# Side-chain swaps in a minibinder against arsenate reductase

The site considered here on arsenate reductase from Bacillota poses a problem of mixed chemistry. Leucine and tryptophan side chains on a short helix lie among aspartates, glutamates, a lysine and a glutamine, with a loop and a strand alongside. A binder has to cover the nonpolar surface without stripping water from charged groups that it leaves unpaired. All structures and binding effects described here came from computation, not experiment.

Target sequence: MLKVYCYKKCSTCKKAIKWLDNHSIDYKYYEITEERPQEDLFKLWLQDTEKKATYFFNTSGNLYRTMNLKDKLKELSIEEKAKLLADNGMLIKRPLVIKDDGSVLCGFKEEKYKEFL

Starting 94-residue minibinder: GRERLERAYEAFIEVASEYSSILELYALYLYNRVRKEPGEEEAARKFAQYLRSFREKLESGSFPSKEAAVRAFWAFFRQLFRELRRARRRRRRR

Predicted complex (target, then binder):
Amino acid sequence: MLKVYCYKKCSTCKKAIKWLDNHSIDYKYYEITEERPQEDLFKLWLQDTEKKATYFFNTSGNLYRTMNLKDKLKELSIEEKAKLLADNGMLIKRPLVIKDDGSVLCGFKEEKYKEFL
Amino acid sequence: GRERLERAYEAFIEVASEYSSILELYALYLYNRVRKEPGEEEAARKFAQYLRSFREKLESGSFPSKEAAVRAFWAFFRQLFRELRRARRRRRRR
């Protein structure tokens, strides 16, 4: 069963949830300001990914901007990035989907979501 | 190969689940990554052997703390994961 982390006011999250519901995909919903993936999961994903670390961050968000992460992120260790993400739900790129195998998908792209069919 | 990895993983999880939820998480993640990687029989062998050796250390109480065990497992995770990425890149060029 997919685990889906979303922010209730996020339009992209609403689109993703609608897509999952329309295709009868089973998932468990988590409100990202209340519950987040464990820090150790972020460490695993950051270590595993072939994408830039910004893939996991809500770079258009206010918290990302006020923390000046655009300039600082490259200087942070994987451990520091994972802690930021685990501690600050509004920094996390959403929707965040955890698959049954523990791998992650950030953001909504219909072509990527089709793998759940 | 993969059957050896599955048996080593199942035996490891039996011990790790009562020792540390973080070790359990790391092992599950690596197991799924290794078994999905095409042509990675050597990685599967290395991981299976590591799991057997690590399980023995857990059972014998060889680590001074749970945190020390987690750090040791994380170091192996990073090394194996780098090897998997290198192997994947080589396959893409073929």
């Amino acid at each position: 069963m997919l685990k889906v982390y979303c922010y209730k006011k996020c339009s992209t999250c609403k689109k993703a949830i609608k897509w999952l519901d329309n295709h009868s995909i089973d998932y468990k919903y988590y409100e990202i300001t209340e519950e987040r993936p464990q820090e150790d999961l972020f460490k695993l994903w950051l270590q595993d990914t072939e994408k830039k670390a910004t893939y996991f961050f809500n770079t258009s968000g206010n918290l990302y901007r006020t923390m000046n992460l655009k300039d600082k992120l490259k200087e942070l260790s994987i451990e520091e990035k994972a802690k930021l993400l685990a501690d600050n739900g509004m920094l996390i790129k959403r929707p965040l989907v955890i698959k049954d195998d523990g791998s992650v998908l950030c953001g909504f792209k219909e072509e990527k979501y089709k793998e759940f069919l | 190969g993969r059957e050896r990895l599955e048996r080593a993983y199942e035996a490891f999880i039996e011990v790790a689940s009562e020792y540390s939820s973080i070790l359990e998480l790391y092992a599950l993640y690596l197991y799924n990554r290794v078994r999905k990687e095409p042509g990675e029989e050597e990685a599967a062998r290395k991981f299976a052997q590591y799991l057997r050796s690590f399980r023995e250390k857990l059972e014998s109480g060889s680590f001074p703390s749970k945190e020390a065990a987690v750090r040791a497992f994380w170091a192996f995770f990073r090394q194996l994961f780098r090897e998997l990425r290198r192997a994947r890149r080589r396959r893409r060029r073929r």

The starting design met the target with two helices. Binder helix 2 presented I22, L25, Y26, Y29, N32, R33 and K36 to the target surface spanning D40 to D48, D101 and G102. Binder helix 4 placed W74, F77, R78 and F81 around target K43, L44, Q47 and D48, while its R85 reached the backbone of target Q47 and its R88 and R92 paired with target E50.

Each variant carried one swap in the binder and was compared with the parent, meaning the best design up to that point.

## L28R

The first swap replaced L28, a helix 2 residue with no persistent contact with the target. It was predicted to be advantageous, and the variant became the parent. R28 stayed clear of the target too, although binder Y26 gained a hydrogen bond to target K43. Extra positive charge may suit this acidic site at a distance, but no contact of R28 explained the gain.

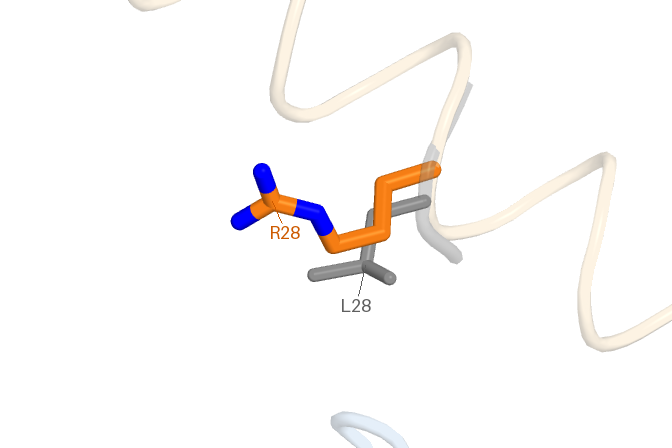
Close-up of L28R, with no target residue near enough to draw; in the close-ups the old side chain is gray, the new one orange and target residues blue. These views use one predicted model apiece and draw its polar contacts as dashes; the discussion ignores those that don't recur across predictions.

## F81Y

F81, on helix 4, lay against target Q47 and D48, and the swap added a hydroxyl to its ring. Predicted affinity fell sharply. The variant could not be placed reliably on the target, so its contacts are unknown. The position may lack room for a longer ring system, or the hydroxyl may have lacked a partner.

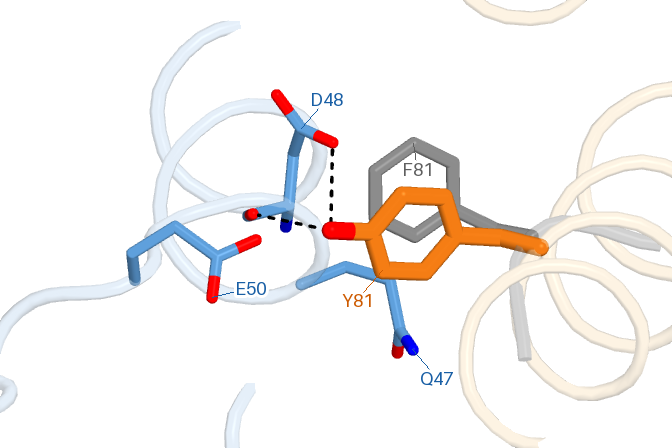
F81Y with target Q47, D48 and E50.

## F77H

In the parent, F77 of helix 4 rested on target L44. With histidine in its place, the design was predicted to bind much more weakly, and again no dependable binding arrangement emerged. One possible reading is that a polar ring, whose nitrogens need hydrogen-bond partners, is costly to bury beside a leucine.

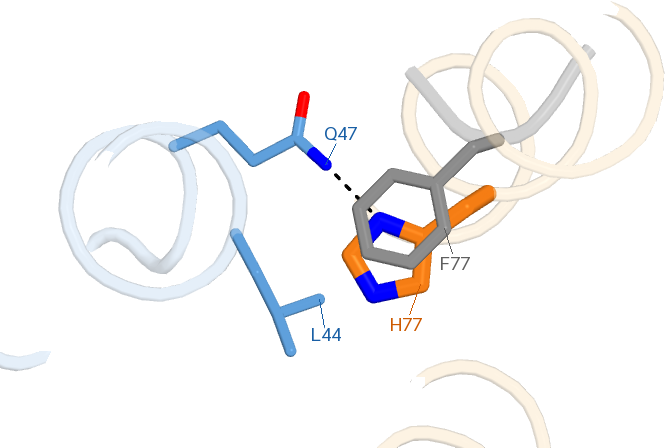
F77H with target L44 and Q47.

## Y26M

Y26, on helix 2, hydrogen-bonded to target D40 and K43 and lay against D40 and L44. The methionine variant was a poorer predicted binder. M26 touched only L44, having no hydroxyl to offer the charged pair. Binder L25 also lost contact with target D40 and L44, and binder R78 lost its hydrogen bond to target Q47, while binder Y29 newly touched target S103. The tyrosine probably suited this spot because it could serve polar and nonpolar neighbors at once.

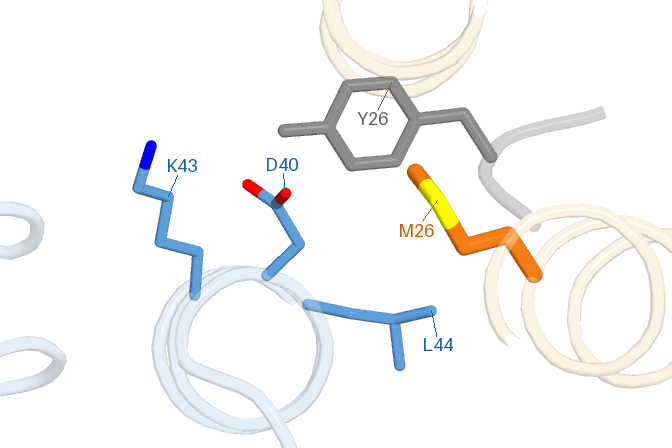
Y26M with target D40, K43 and L44.

## R78Q

R78, on helix 4, lay along target Q47, hydrogen-bonded to it and formed a salt bridge with target E79. Glutamine was predicted to be tolerated, with no clear change, and the parent was retained. Q78 preserved both interactions with Q47 but, being neutral, gave up the salt bridge. That ion pair apparently contributed little in this parent.

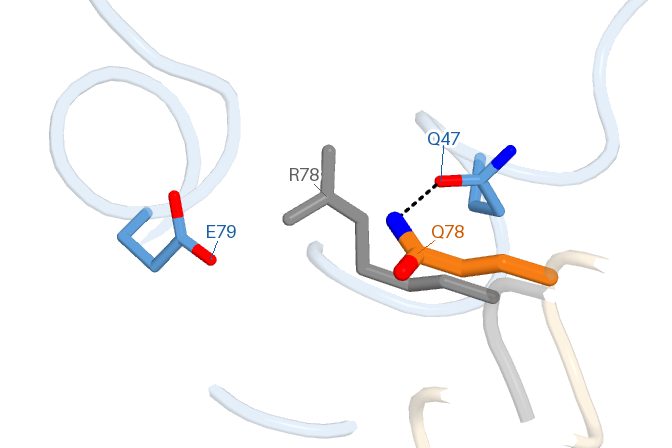
R78Q with target Q47 and E79.

## L25R

This swap put a long, charged side chain in place of L25, which sat on helix 2 against target D40, L41 and L44. It was predicted to be severely damaging. R25 still touched L41 and made a hydrogen bond to target Q38, but it contacted neither D40 nor L44. The new polar bond evidently did not make up for losing the leucine's fit against a partly nonpolar patch.

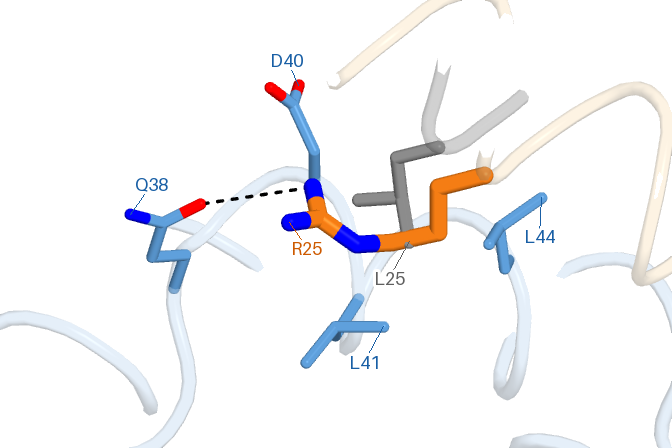
L25R with target Q38, D40, L41 and L44.

## F81L

The ring of F81, in contact with target Q47 and D48, was next exchanged for a branched aliphatic side chain. Predicted affinity rose, and this variant took over as the parent. L81 maintained contact with both residues, and binder R85 gained a hydrogen bond to the backbone of target D48. Together with the tyrosine result, this suggested a confined space in which a compact nonpolar group lets helix 4 settle more comfortably.

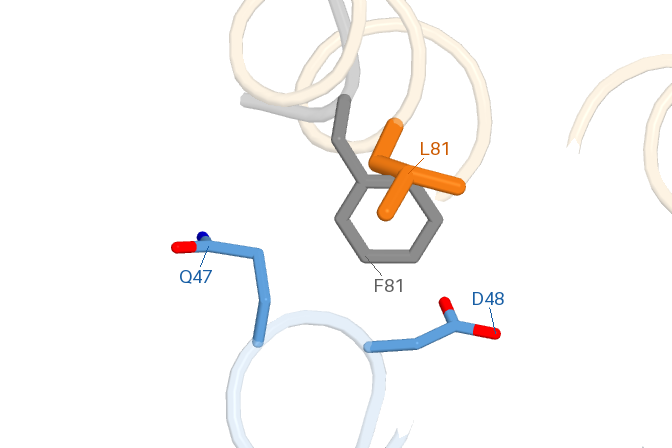
F81L with target Q47 and D48.

## K36E

K36, on helix 2, touched target D101 and formed a salt bridge with it; glutamate reversed its charge. The variant's predicted affinity was far lower. E36 made no lasting contact with the target. Binder N32 lost touch with target D101, binder W74 with target L44, and binder R85 with the backbone of target D48, although W74 gained a hydrogen bond to target E79. Repulsion between E36 and D101 was the likely cause, with effects that reached both helices.

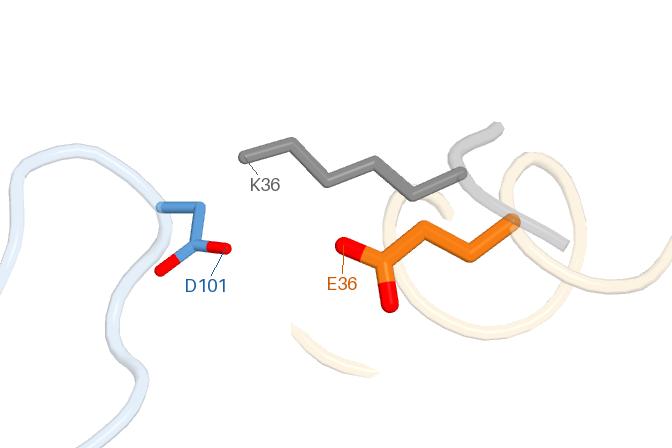
K36E with target D101.

## L81M

The parent's L81, which touched target Q47 and D48, was changed to an unbranched methionine. This design was predicted to bind more weakly. M81 contacted only D48, and the hydrogen bond from binder R85 to the backbone of that residue disappeared, while binder R88 came to rest against target E50. Nonpolar character alone thus seemed insufficient here, and leucine's shorter, branched shape probably fitted better than either a flexible chain or a ring.

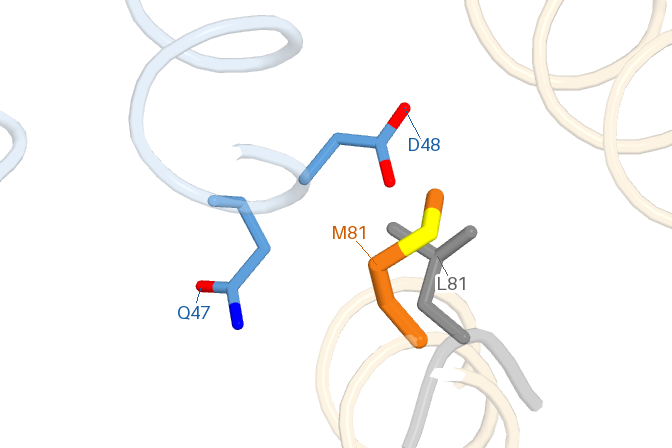
L81M with target Q47 and D48.

## R92I

R92, near the end of helix 4, only grazed target E50 in this parent. Isoleucine left predicted affinity essentially unchanged and was not adopted. I92 had no regular contact with the target. An exposed arginine at the rim is largely surrounded by water, which may be why its removal cost so little.

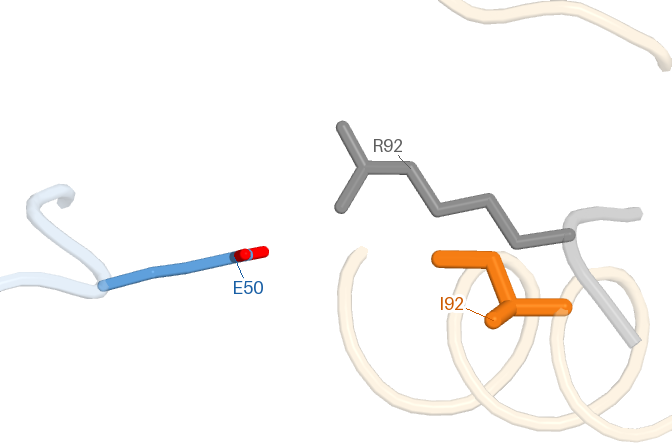
R92I with target E50.

## Y29F

From helix 2, Y29 reached target L44, W45, D48 and G102 and hydrogen-bonded to D48. The swap removed only its hydroxyl. The result was a far poorer predicted binder, for which no trustworthy complex was obtained. The new contacts therefore could not be read, but the bond to D48 probably helped to anchor the ring and satisfy a partly covered carboxylate.

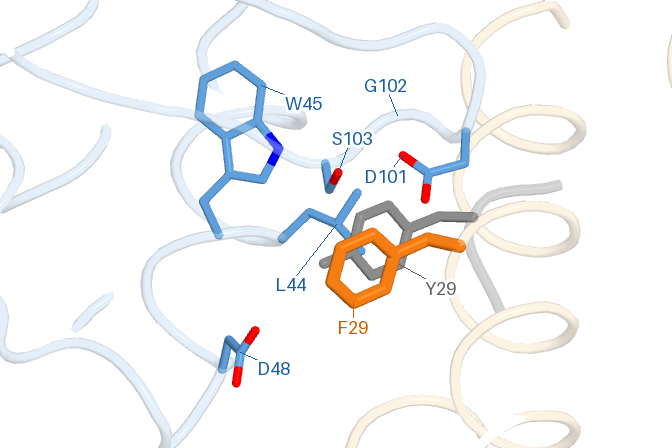
Y29F with target L44, W45, D48, D101, G102 and S103.

## R78K

By this stage, the only contact of R78 was with target Q47. Lysine, which retains the charge on a slimmer side chain, was predicted to bind more tightly and was carried forward. K78 lay against Q47 just as arginine had, so the contacts did not account for the gain. Since glutamine had made no difference in an earlier parent, smaller size alone was an unlikely explanation, though smaller size combined with positive charge may have helped.

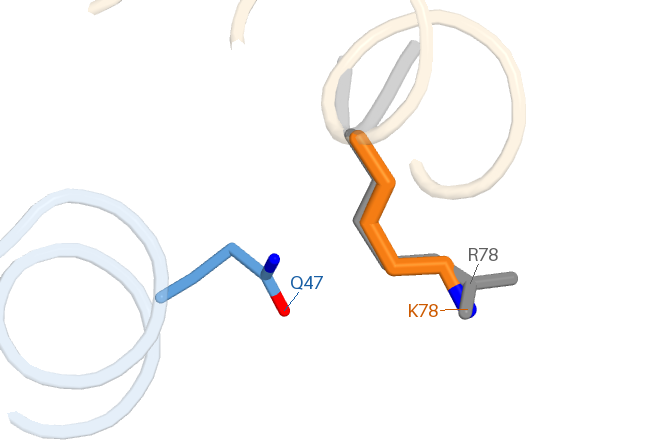
R78K with target Q47.

## Y26M on a later parent

Methionine was tried again at position 26, now in a parent carrying L28R+F81L+R78K. Y26 still hydrogen-bonded to target D40 and K43 and touched D40 and L44. Predicted affinity fell steeply, by a wider margin than before. M26 again contacted only L44, this time without other contact changes. The agreement between two backgrounds supported a role for the tyrosine's interactions with D40 and K43.

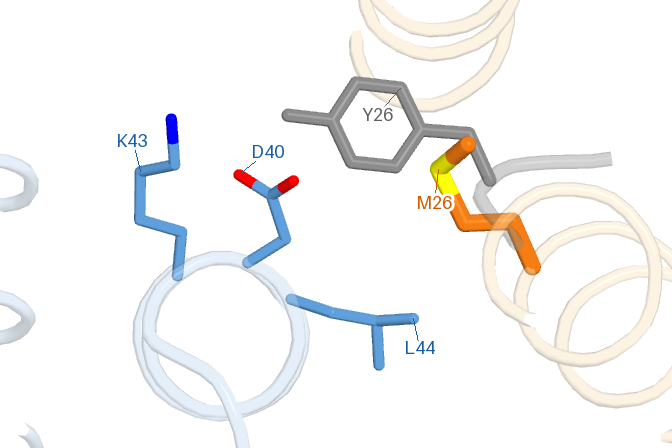
Y26M in the later parent, with target D40, K43 and L44.

## L25T

L25, still against target D40, L41 and L44, was shortened to a polar threonine. The swap was predicted to be highly damaging. T25 reached only L41, binder N32 lost its hydrogen bond to the backbone of target D101, and binder L81 parted from target Q47. Threonine's β-branching also suits helices less well than leucine does. With both a longer and a shorter polar residue disfavored, the position appeared to need a medium-sized nonpolar side chain.

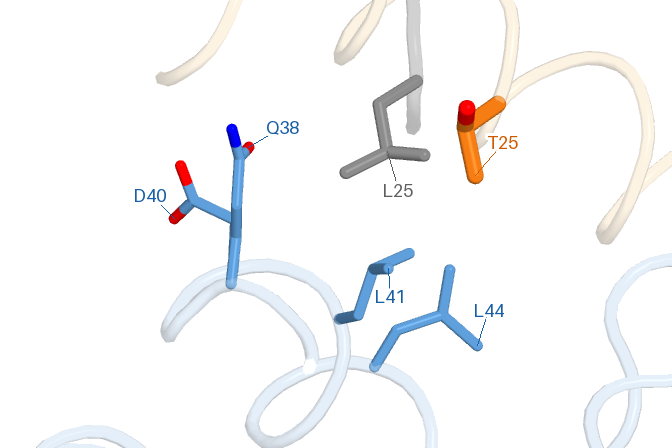
L25T with target Q38, D40, L41 and L44.

## F77A

F77 now touched both L44 and Q47 of the target, and alanine cut it back to a methyl group. Predicted affinity was much higher, making this variant the new parent. A77 itself had no sustained contact with the target, but binder W74 gained a hydrogen bond to target E79 and binder K78 formed a salt bridge with the same residue. Binder L25 lost contact with target L44, and binder R85 lost its bond to the backbone of target D48.

Removing the ring may have let helix 4 shift toward E79. This would also fit the histidine result, since histidine retained much of the bulk while adding polarity.

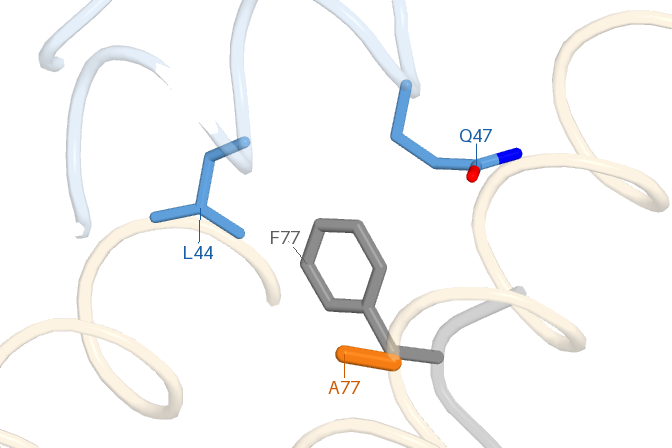
F77A with target L44 and Q47.

## K36R

The salt bridge with target D101 was the one contact of K36 in this parent. Arginine was predicted to be tolerated without clear benefit, so lysine stayed. R36 preserved the bridge and also lay against D101, while binder R88 lost its salt bridge with target E50. Set beside the glutamate variant, this suggested that the sign of the charge mattered more than the group carrying it.

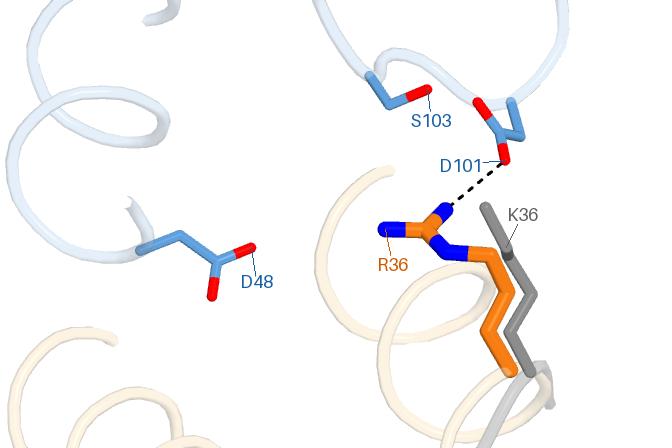
K36R with target D48, D101 and S103.

## R89H

R89, on helix 4, made only marginal contact with target E50. With histidine there, predicted affinity was about the same, and the parent stood. H89 did not engage the target. Like position 92, this one seemed too peripheral for its side chain to matter much.

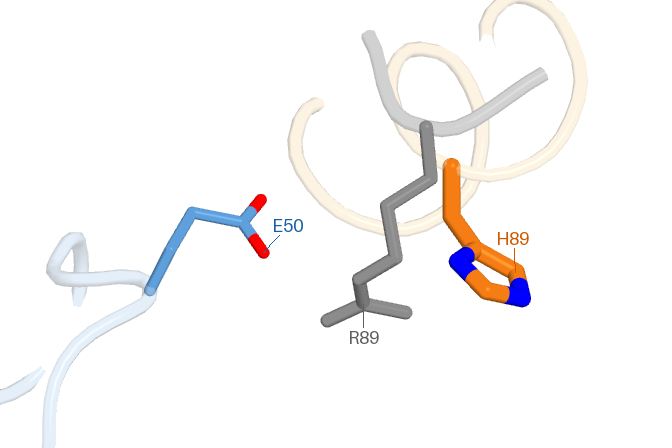
R89H with target E50.

## The final design

The best design overall was the F77A variant, which carried L28R+F77A+R78K+F81L. It was predicted to bind far more tightly than the starting design, and its interface was modelled with confidence.

Final sequence: GRERLERAYEAFIEVASEYSSILELYARYLYNRVRKEPGEEEAARKFAQYLRSFREKLESGSFPSKEAAVRAFWAFAKQLLRELRRARRRRRRR

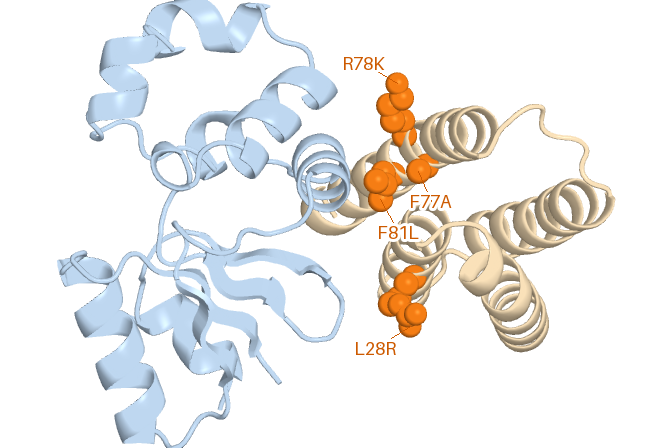
The whole final complex, with the target in pale blue, the binder in pale orange and side chains that differ from the start as orange spheres.

## What this target wants from a binder

On binder helix 2, the predictions favored keeping the existing interface. Position 25 did best as leucine, against target D40 and L41. Positions 26 and 29 called for tyrosines, whose rings covered target L44 while their hydroxyls bonded to target D40 and K43, and to D48, respectively. Position 36 called for lysine or arginine opposite target D101. Arginine was preferred to leucine at position 28, although it made no direct contact.

On binder helix 4, the predictions favored trimming selected side chains: alanine at 77, lysine at 78 beside target Q47 and E79, and leucine at 81 against target Q47 and D48. Binder I22, N32, R33, W74, R85 and R88 also contributed contacts, but were never swapped, so their importance was not established. Positions 89 and 92 each accepted the one replacement tried.

The changes to avoid, according to these predictions, are polar residues at 25, loss of the hydroxyl-bearing ring at 26 or of the hydroxyl at 29, negative charge at 36, rings at 77 or 81, and methionine at 81.